User: The target is a YCII-related domain-containing protein from Actinomycetes: MCDDDRPPEAAPGRLLARDYWLVRSTPRPGTREADIAAHASDHVAWLLGLERDDVVLMSGPLLSGPGTGPGSGVTVLRAGDEETARRIAAEDPFVRAGLRTFEVYRWRVNEGSVGVRVSLGTGGYEWR

The starting design is an 85-residue minibinder: GMEIEYDPEKGLLTVRMPDFGQKWEIDVNPKSPREIRKAKKIIKLLKEYRKKIFENDDLSNDEKWDLLEELFKEVLEVARDPNFQ

Co-folded model of the target and the binder:
């Protein structure tokens, strides 16, 4: 694509003292890795659409712990309210295919940080 | 608030704003006169915005974030200026 040489927009993200909607997804009994794989591209497309619309703060699989298994994960949404969060989560291709269920939590982020290192010698910067 | 610390041996200016989850490191090296002038300007900006953001009870949380974003942009403008006076 295009010869745009501009550096990416640099701005600190607004993280703390905000409410998000945490969606914890759990595989239904009998869900196999192959079932998840069969729907994986639709699931990723769904997430990328949400990310494009600035709806997803972060998302990823849960790799261990109670209730984990094929397709388990957490997705944190900027949804505004529980009804909207539930509607968004229900559109997940894994959920529509009957492969996993979800629980929705209102999650307030009170602690956490985003780091940046700025070089006065070069004028560059790096997120940490 | 806004915690500002300078380590002259490392040439590192550190800014922490725990209420906003912000940790900024400003590397002053090679500590030539230009980088020192940039650092002094940035410290002045930090102090001005500390007053605006943390010493003003009339601001909403979003207004404080707006000022923080403005501050970061001004810091980058100073950092990027190859001919900074």
């Amino acid at each position: 694509m295009c010869d745009d040489d501009r550096p990416p927009e640099a701005a600190p993200g607004r993280l703390l003292a905000r409410d998000y909607w945490l969606v914890r997804s759990t595989p239904r009994p009998g869900t196999r890795e192959a079932d998840i794989a069969a729907h994986a591209s639709d699931h990723v497309a769904w997430l990328l659409g949400l990310e494009r619309d600035d709806v997803v703060l972060m998302s990823g699989p849960l790799l261990s712990g109670p209730g984990t298994g094929p397709g388990s994960g957490v997705t944190v949404l900027r949804a505004g309210d529980e009804e909207t969060a539930r509607r968004i989560a229900a559109e997940d291709p894994f959920v529509r295919a009957g492969l996993r269920t979800f629980e929705v939590y209102r999650w307030r982020v009170n602690e956490g940080s985003v780091g940046v290192r700025v070089s006065l010698g070069t004028g560059g910067y790096e997120w940490r | 608030g806004m915690e500002i610390e300078y380590d002259p041996e490392k040439g590192l200016l550190t800014v922490r704003m725990p209420d906003f989850g912000q940790k900024w490191e400003i590397d002053v090296n090679p500590k030539s006169p230009r980088e020192i002038r940039k650092a002094k300007k940035i410290i002045k900006l930090l102090k001005e915005y500390r007053k605006k953001i943390f010493e003003n009870d009339d601001l909403s949380n979003d207004e404080k974030w707006d000022l923080l974003e403005e501050l970061f942009k001004e810091v980058l403008e100073v950092a990027r200026d190859p001919n900074f006076q």

Where do they meet?

Advisor: All structures and binding outcomes here are computed predictions, not experimental measurements. The binder's third strand pairs with the target strand running through V114, V116 and V118, joined by backbone hydrogen bonds. Its first helix rests against target L120. Its second helix reaches target V116, V118, Y125 and the loop around R14. This design is the first baseline, and any superior design replaces it.

User: What happens with G21Q and N29D?

Advisor: The design is inferior by the score. Binder G21, in the third strand, and N29, in the following loop, make backbone hydrogen bonds to target V114 and G121, respectively. After the edits there is no reliable model of the complex, and their effects cannot be separated. Neither is kept.

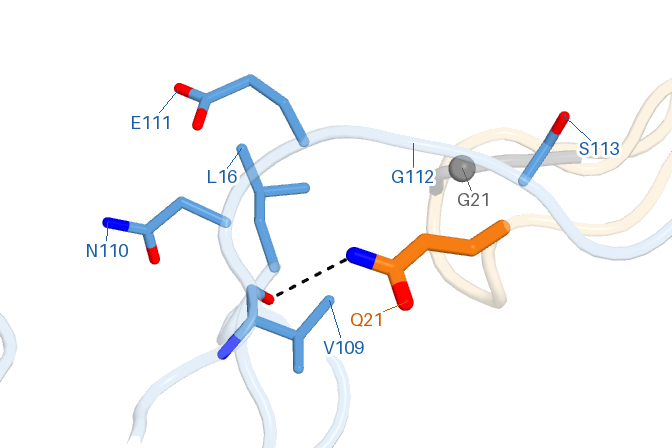
G21Q is shown with the old residue in gray, the new one in orange and target residues, including G112 and S113, in blue. Only one of the repeated predictions is pictured each time, with dashes for its possible hydrogen bonds; the text goes by what most predictions agree on, which may be fewer bonds.

User: How about E25L with A79M?

Advisor: This pair is also inferior by the score. Binder E25, in the pairing strand, forms a salt bridge with target R117, which leucine cannot do. Binder A79, in the second helix, only grazes the target around V118 and L120, so methionine may be too bulky. With the binder's placement uncertain, both explanations are guesses.

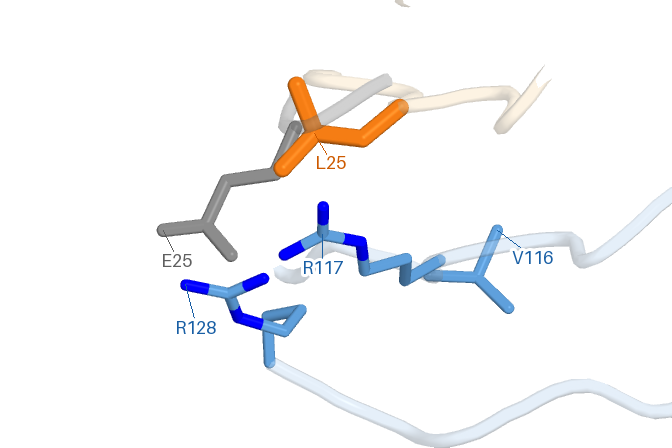
E25L is shown beside target V116, R117 and R128.

User: And K23V with E69D?

Advisor: That design is superior by the score and becomes the baseline. Binder V23 loses the lysine's contact with target S113 but retains the backbone bonds to V114 and V116, and valine generally suits strands. In the second helix, the shorter D69 pairs with target R18 where E69 paired with R14. Binder W65 also gains packing and a hydrogen bond with target L16, and binder F72 reaches target Y125. Either edit could drive this rearrangement.

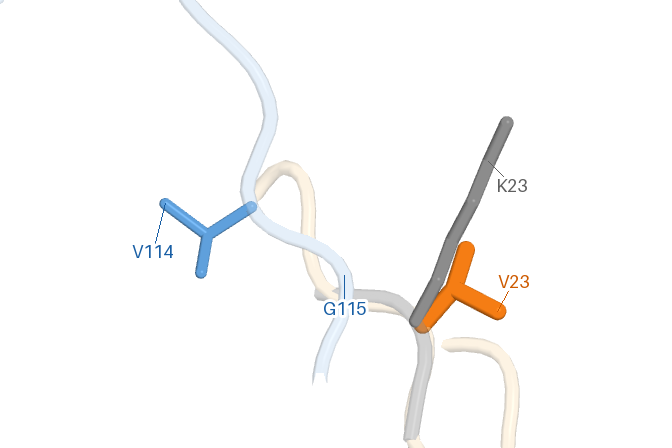
K23V is shown near target V114 and G115, with the old binder laid onto the new pose.

User: What do G21Q and V23K do?

Advisor: They make the design far inferior by the score. Both binder positions hydrogen-bond to the target backbone around V114 in the baseline, but the variant has no convincing bound arrangement. Glutamine may crowd the end of the strand pairing, though restoring lysine could also contribute.

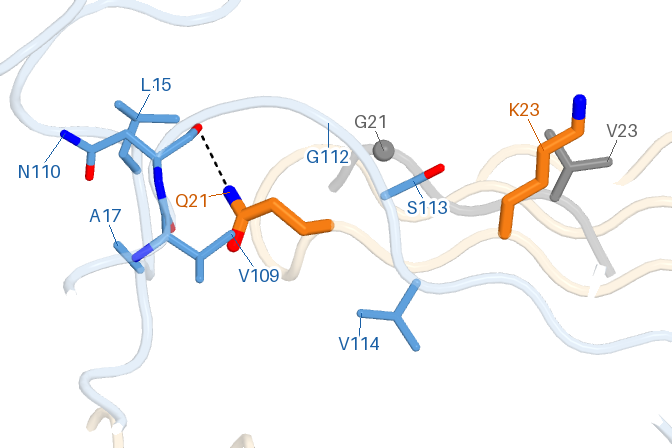
G21Q and V23K are shown with target G112, S113 and V114.

User: What about W65H alone?

Advisor: By the score, it is far inferior. Binder W65, in the second helix, lies against target L16 and R18 and hydrogen-bonds to the L16 backbone. The smaller histidine probably cannot cover that surface, although its own contacts cannot be read with confidence. W65 stays.

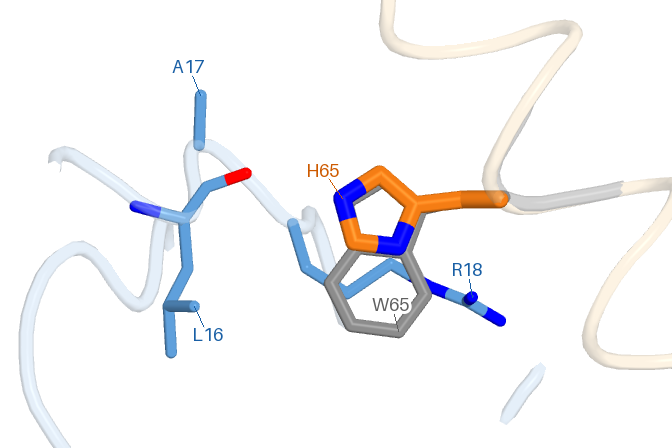
W65H is shown near target L16, A17 and R18, with the variant laid onto the earlier pose.

User: How do D27Q and R80Q fare?

Advisor: The result is superior by the score, and both edits join the baseline. In the pairing strand, binder Q27 exchanges a salt bridge with target R117 for packing against it, keeping its backbone bonds to V118 and L120. In the second helix, Q80 still touches target G123 and adds a hydrogen bond to its backbone.

Elsewhere, binder K73 gains a salt bridge with target D54, while binder W24 leaves target V116 and binder R34 and K38 lose hydrogen bonds to the target backbone. This comparison cannot divide the credit between the edits.

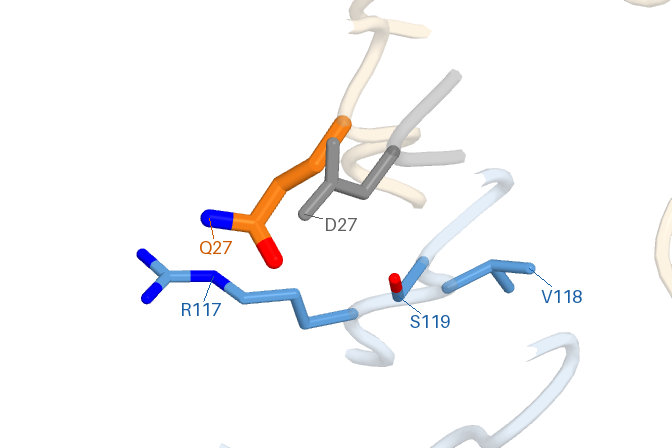
D27Q is shown beside target R117, V118 and S119.

User: What comes of Q27H and E35Y?

Advisor: The design is far inferior by the score. In the baseline, binder Q27 lies against target R117, and E35, in the first helix, against target L120. Rigid rings may fit poorly where these flexible chains sit, but the predicted complex is too uncertain to show a clash.

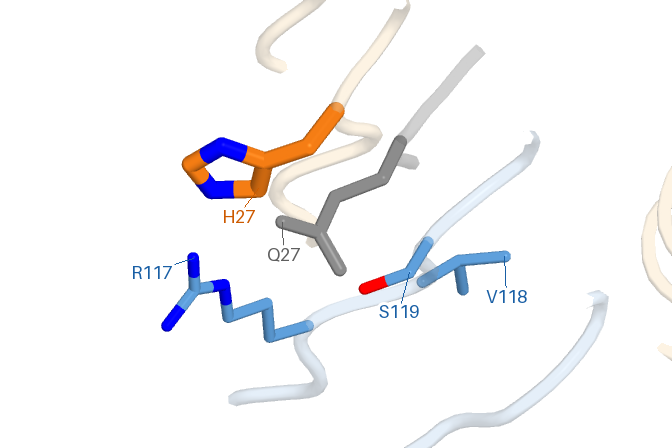
Q27H is shown with target R117, V118 and S119.

User: And I26P with F72Y?

Advisor: That one is far inferior by the score too, with no dependable placement. Binder I26 normally touches target L120, while F72, in the second helix, covers target V116, V118 and Y125. Proline restricts the backbone and tends to disrupt strands, making it the likelier cause, though it is not tested alone.

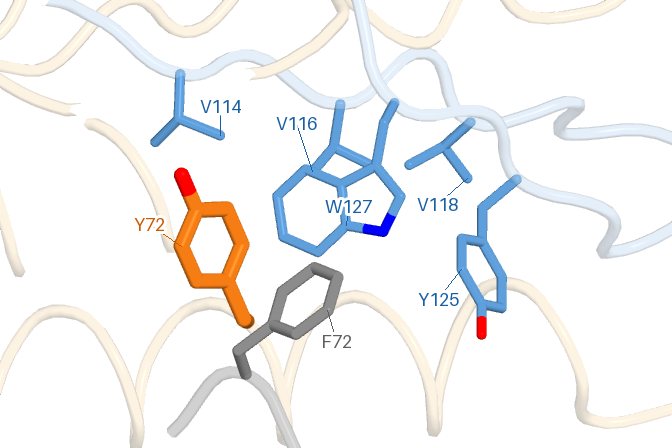
F72Y is shown among target V116, V118 and Y125.

User: What if F72Y comes with E25R?

Advisor: The score is about level, so the baseline stands. Binder R25 keeps its backbone bonds but gives up salt bridges to target R117 and R128, placing a positive charge near R117. Y72 retains only target V116 from the phenylalanine's contacts. New packing of binder W24 on target V116 and binder K38 on target L120 may compensate. This tolerance strengthens the suspicion of proline in the previous design, and suggests that lost salt bridges alone do not explain the E25L design.

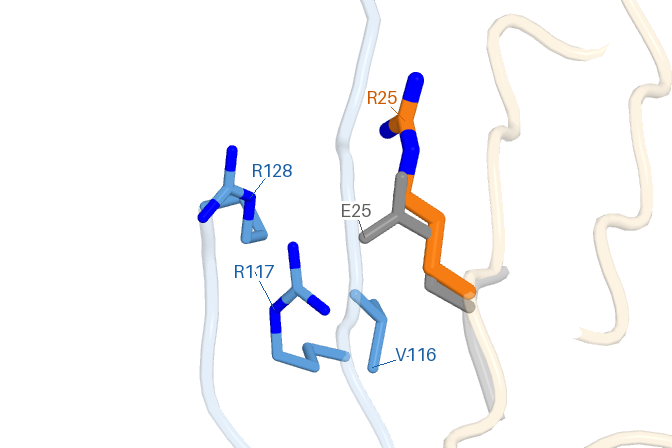
E25R is shown beside target V116, R117 and R128.

User: How does W65D do?

Advisor: It is inferior by the score. Binder D65 makes a salt bridge with target R18, but the tryptophan's packing and hydrogen bond disappear. Binder N61 also loses its bonds to the backbone of target L16 and A17, and binder Q27 leaves target R117. A charge pair apparently cannot replace the large ring's hold on this region.

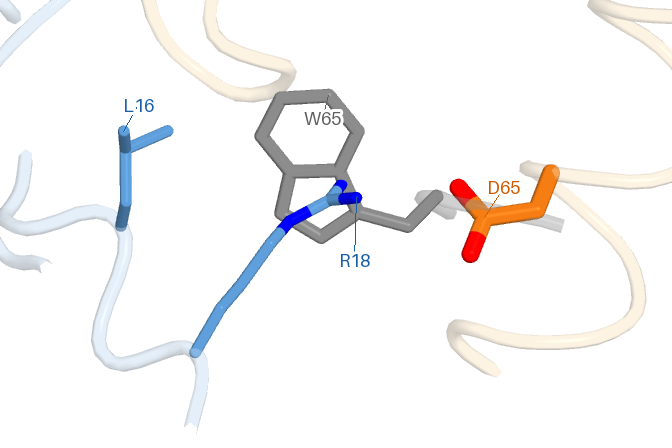
W65D is shown with target L16 and R18.

User: What about G21I and A79T?

Advisor: Together they are far inferior by the score. Branched side chains replace two small binder residues, G21 beside target V114 and A79 near target V118 and L120. Crowding is plausible at either place and fits the G21Q designs, but there is no trustworthy bound model to confirm it.

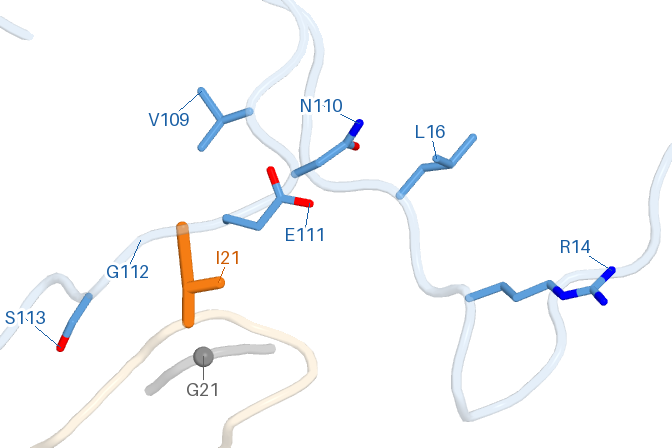
G21I is shown near target L16, G112 and S113.

User: Does K73R change anything?

Advisor: The design is essentially tied by the score, and K73 stays. Either residue at this position in the binder's second helix forms a salt bridge with target D54, so they seem interchangeable here.

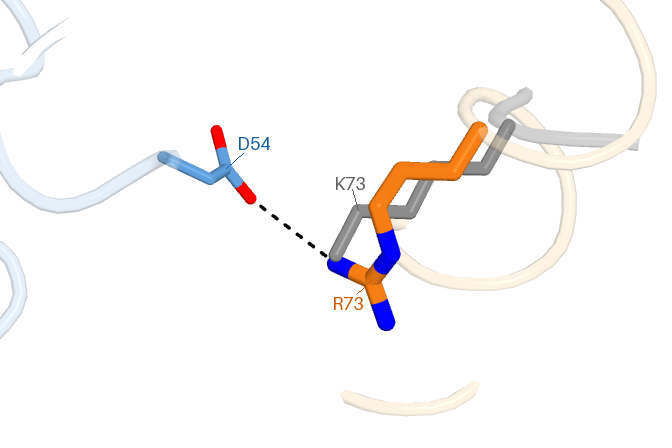
K73R is shown beside target D54.

User: And Q27V with E35R?

Advisor: By the score, this design is far inferior. Valine lacks the reach and polar tip of binder Q27 beside target R117, while arginine reverses the charge at binder position 35, next to target L120. The new contacts are unresolved, so either edit may be responsible.

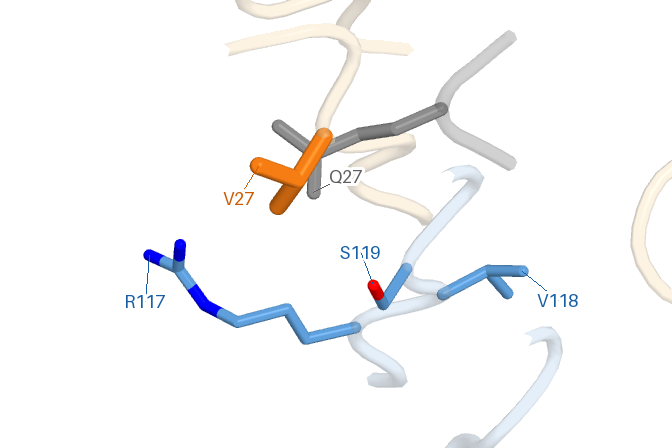
Q27V is shown with target R117, V118 and S119.

User: What does W65H do on the present baseline?

Advisor: It is again far inferior by the score, and the binder has no well-defined position. Having Q27 and Q80 apparently does not make up for removing the tryptophan from target L16 and R18.

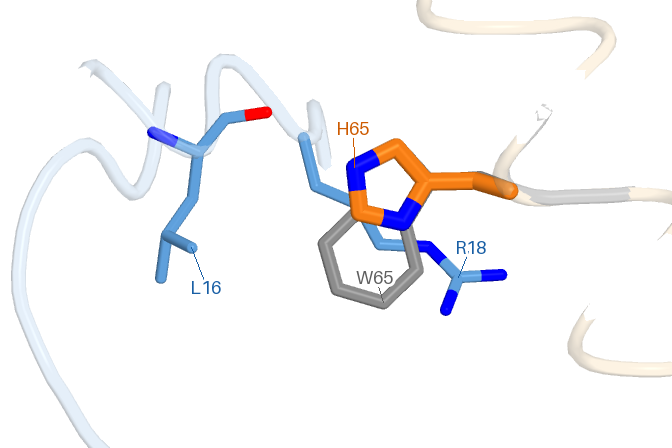
W65H is shown beside target L16 and R18, with the variant laid onto the earlier pose.

User: How about E35Q?

Advisor: It leaves the score about the same and is not kept. Binder Q35 rests against target L120 just as glutamate does. The two have similar shapes, which suggests that this contact needs no negative charge.

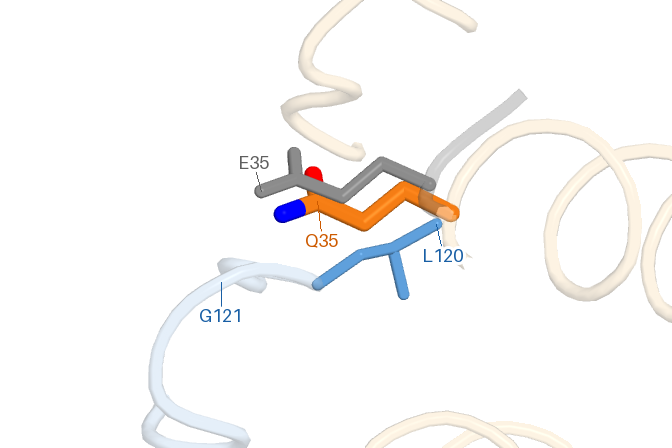
E35Q is shown near target L120 and G121.

User: What happens with Q27D and K73R?

Advisor: The design is inferior by the score. Binder D27 recovers its salt bridge with target R117 and keeps the backbone bonds, but R73 has no stable target contact where K73 paired with target D54. Since K73R alone is neutral, this points to Q27D, at least in combination with R73.

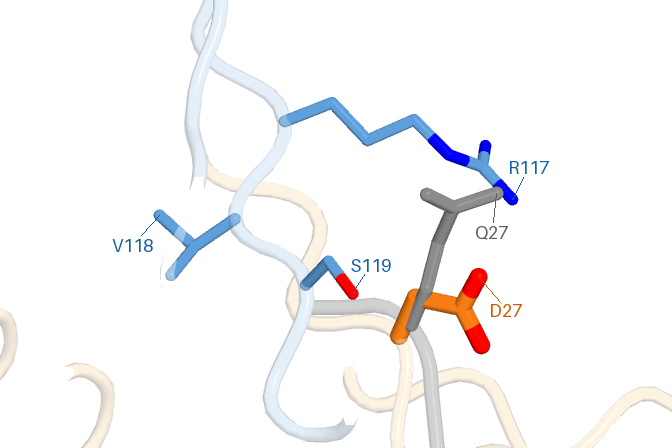
Q27D is shown beside target R117, V118 and S119.

User: And F72R?

Advisor: It is far superior by the score and becomes the baseline. Binder R72 gives up the phenylalanine's packing on target V116, V118 and Y125 and forms a salt bridge with target D54, despite the like charge of target R78 nearby. Binder K73 loses its own bridge but still touches D54.

Binder Q27 gains a hydrogen bond to target R117, and binder W24 and K38 settle against target V116 and L120, respectively. Reaching D54 from position 72 may let the whole interface seat better.

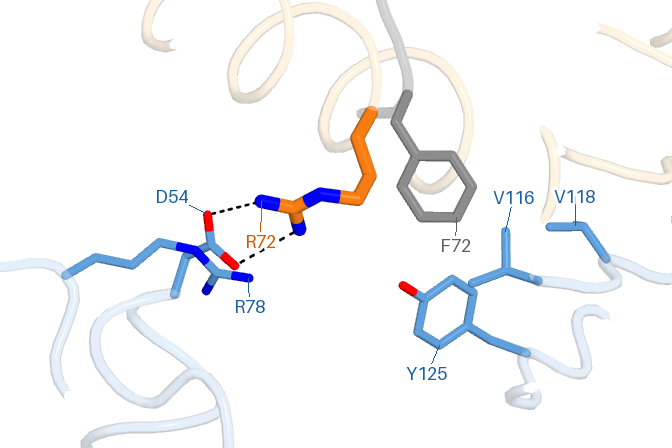
F72R is shown with target D54, R78, V116, V118 and Y125.

User: Which design is best overall?

Advisor: The one carrying K23V, D27Q, E69D, F72R and R80Q. It is far superior to the start by the score, and its interface is predicted with confidence.

Its sequence is: GMEIEYDPEKGLLTVRMPDFGQVWEIQVNPKSPREIRKAKKIIKLLKEYRKKIFENDDLSNDEKWDLLDELRKEVLEVAQDPNFQ

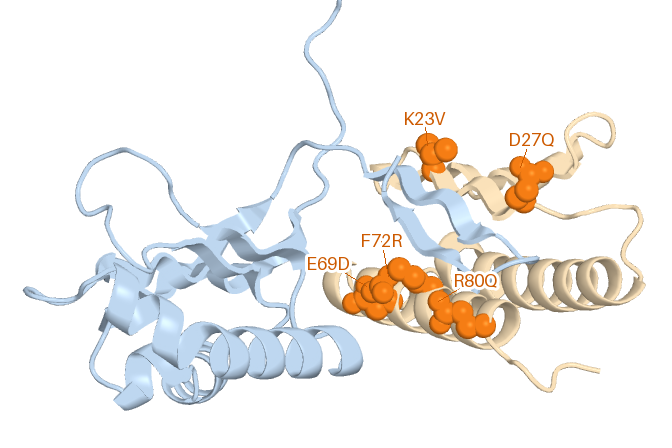
The final complex is shown with the target in pale blue, the binder in pale orange and side chains that differ from the start as orange spheres.

User: What does this target want from a binder?

Advisor: The predictions favor a strand, binder positions 21 to 27, that pairs with the target backbone from V114 to L120. Binder I26, V28, E35, K38 and I42 then surround target L120, with glutamine serving about equally at 35. Valine at 23 and glutamine at 27 are favored, though each arrives with a partner edit. The salt bridges of binder E25 appear dispensable.

Along the binder's second helix, the predictions favor tryptophan at 65 against target L16 and R18, and arginine at 72 reaching target D54. Single edits support both choices. The best design also has aspartate at 69 for target R18, leucine at 76 against target V118 and Y125, and glutamine at 80 for the backbone of target G123.

The clearest things to avoid in the binder are histidine or aspartate at 65. Paired edits also argue, less firmly, against proline in the pairing strand, larger residues at 21 and 79, aspartate, histidine or valine at 27, and tyrosine or arginine at 35. A new salt bridge does not ensure better predicted binding, so weigh it against the contacts it displaces.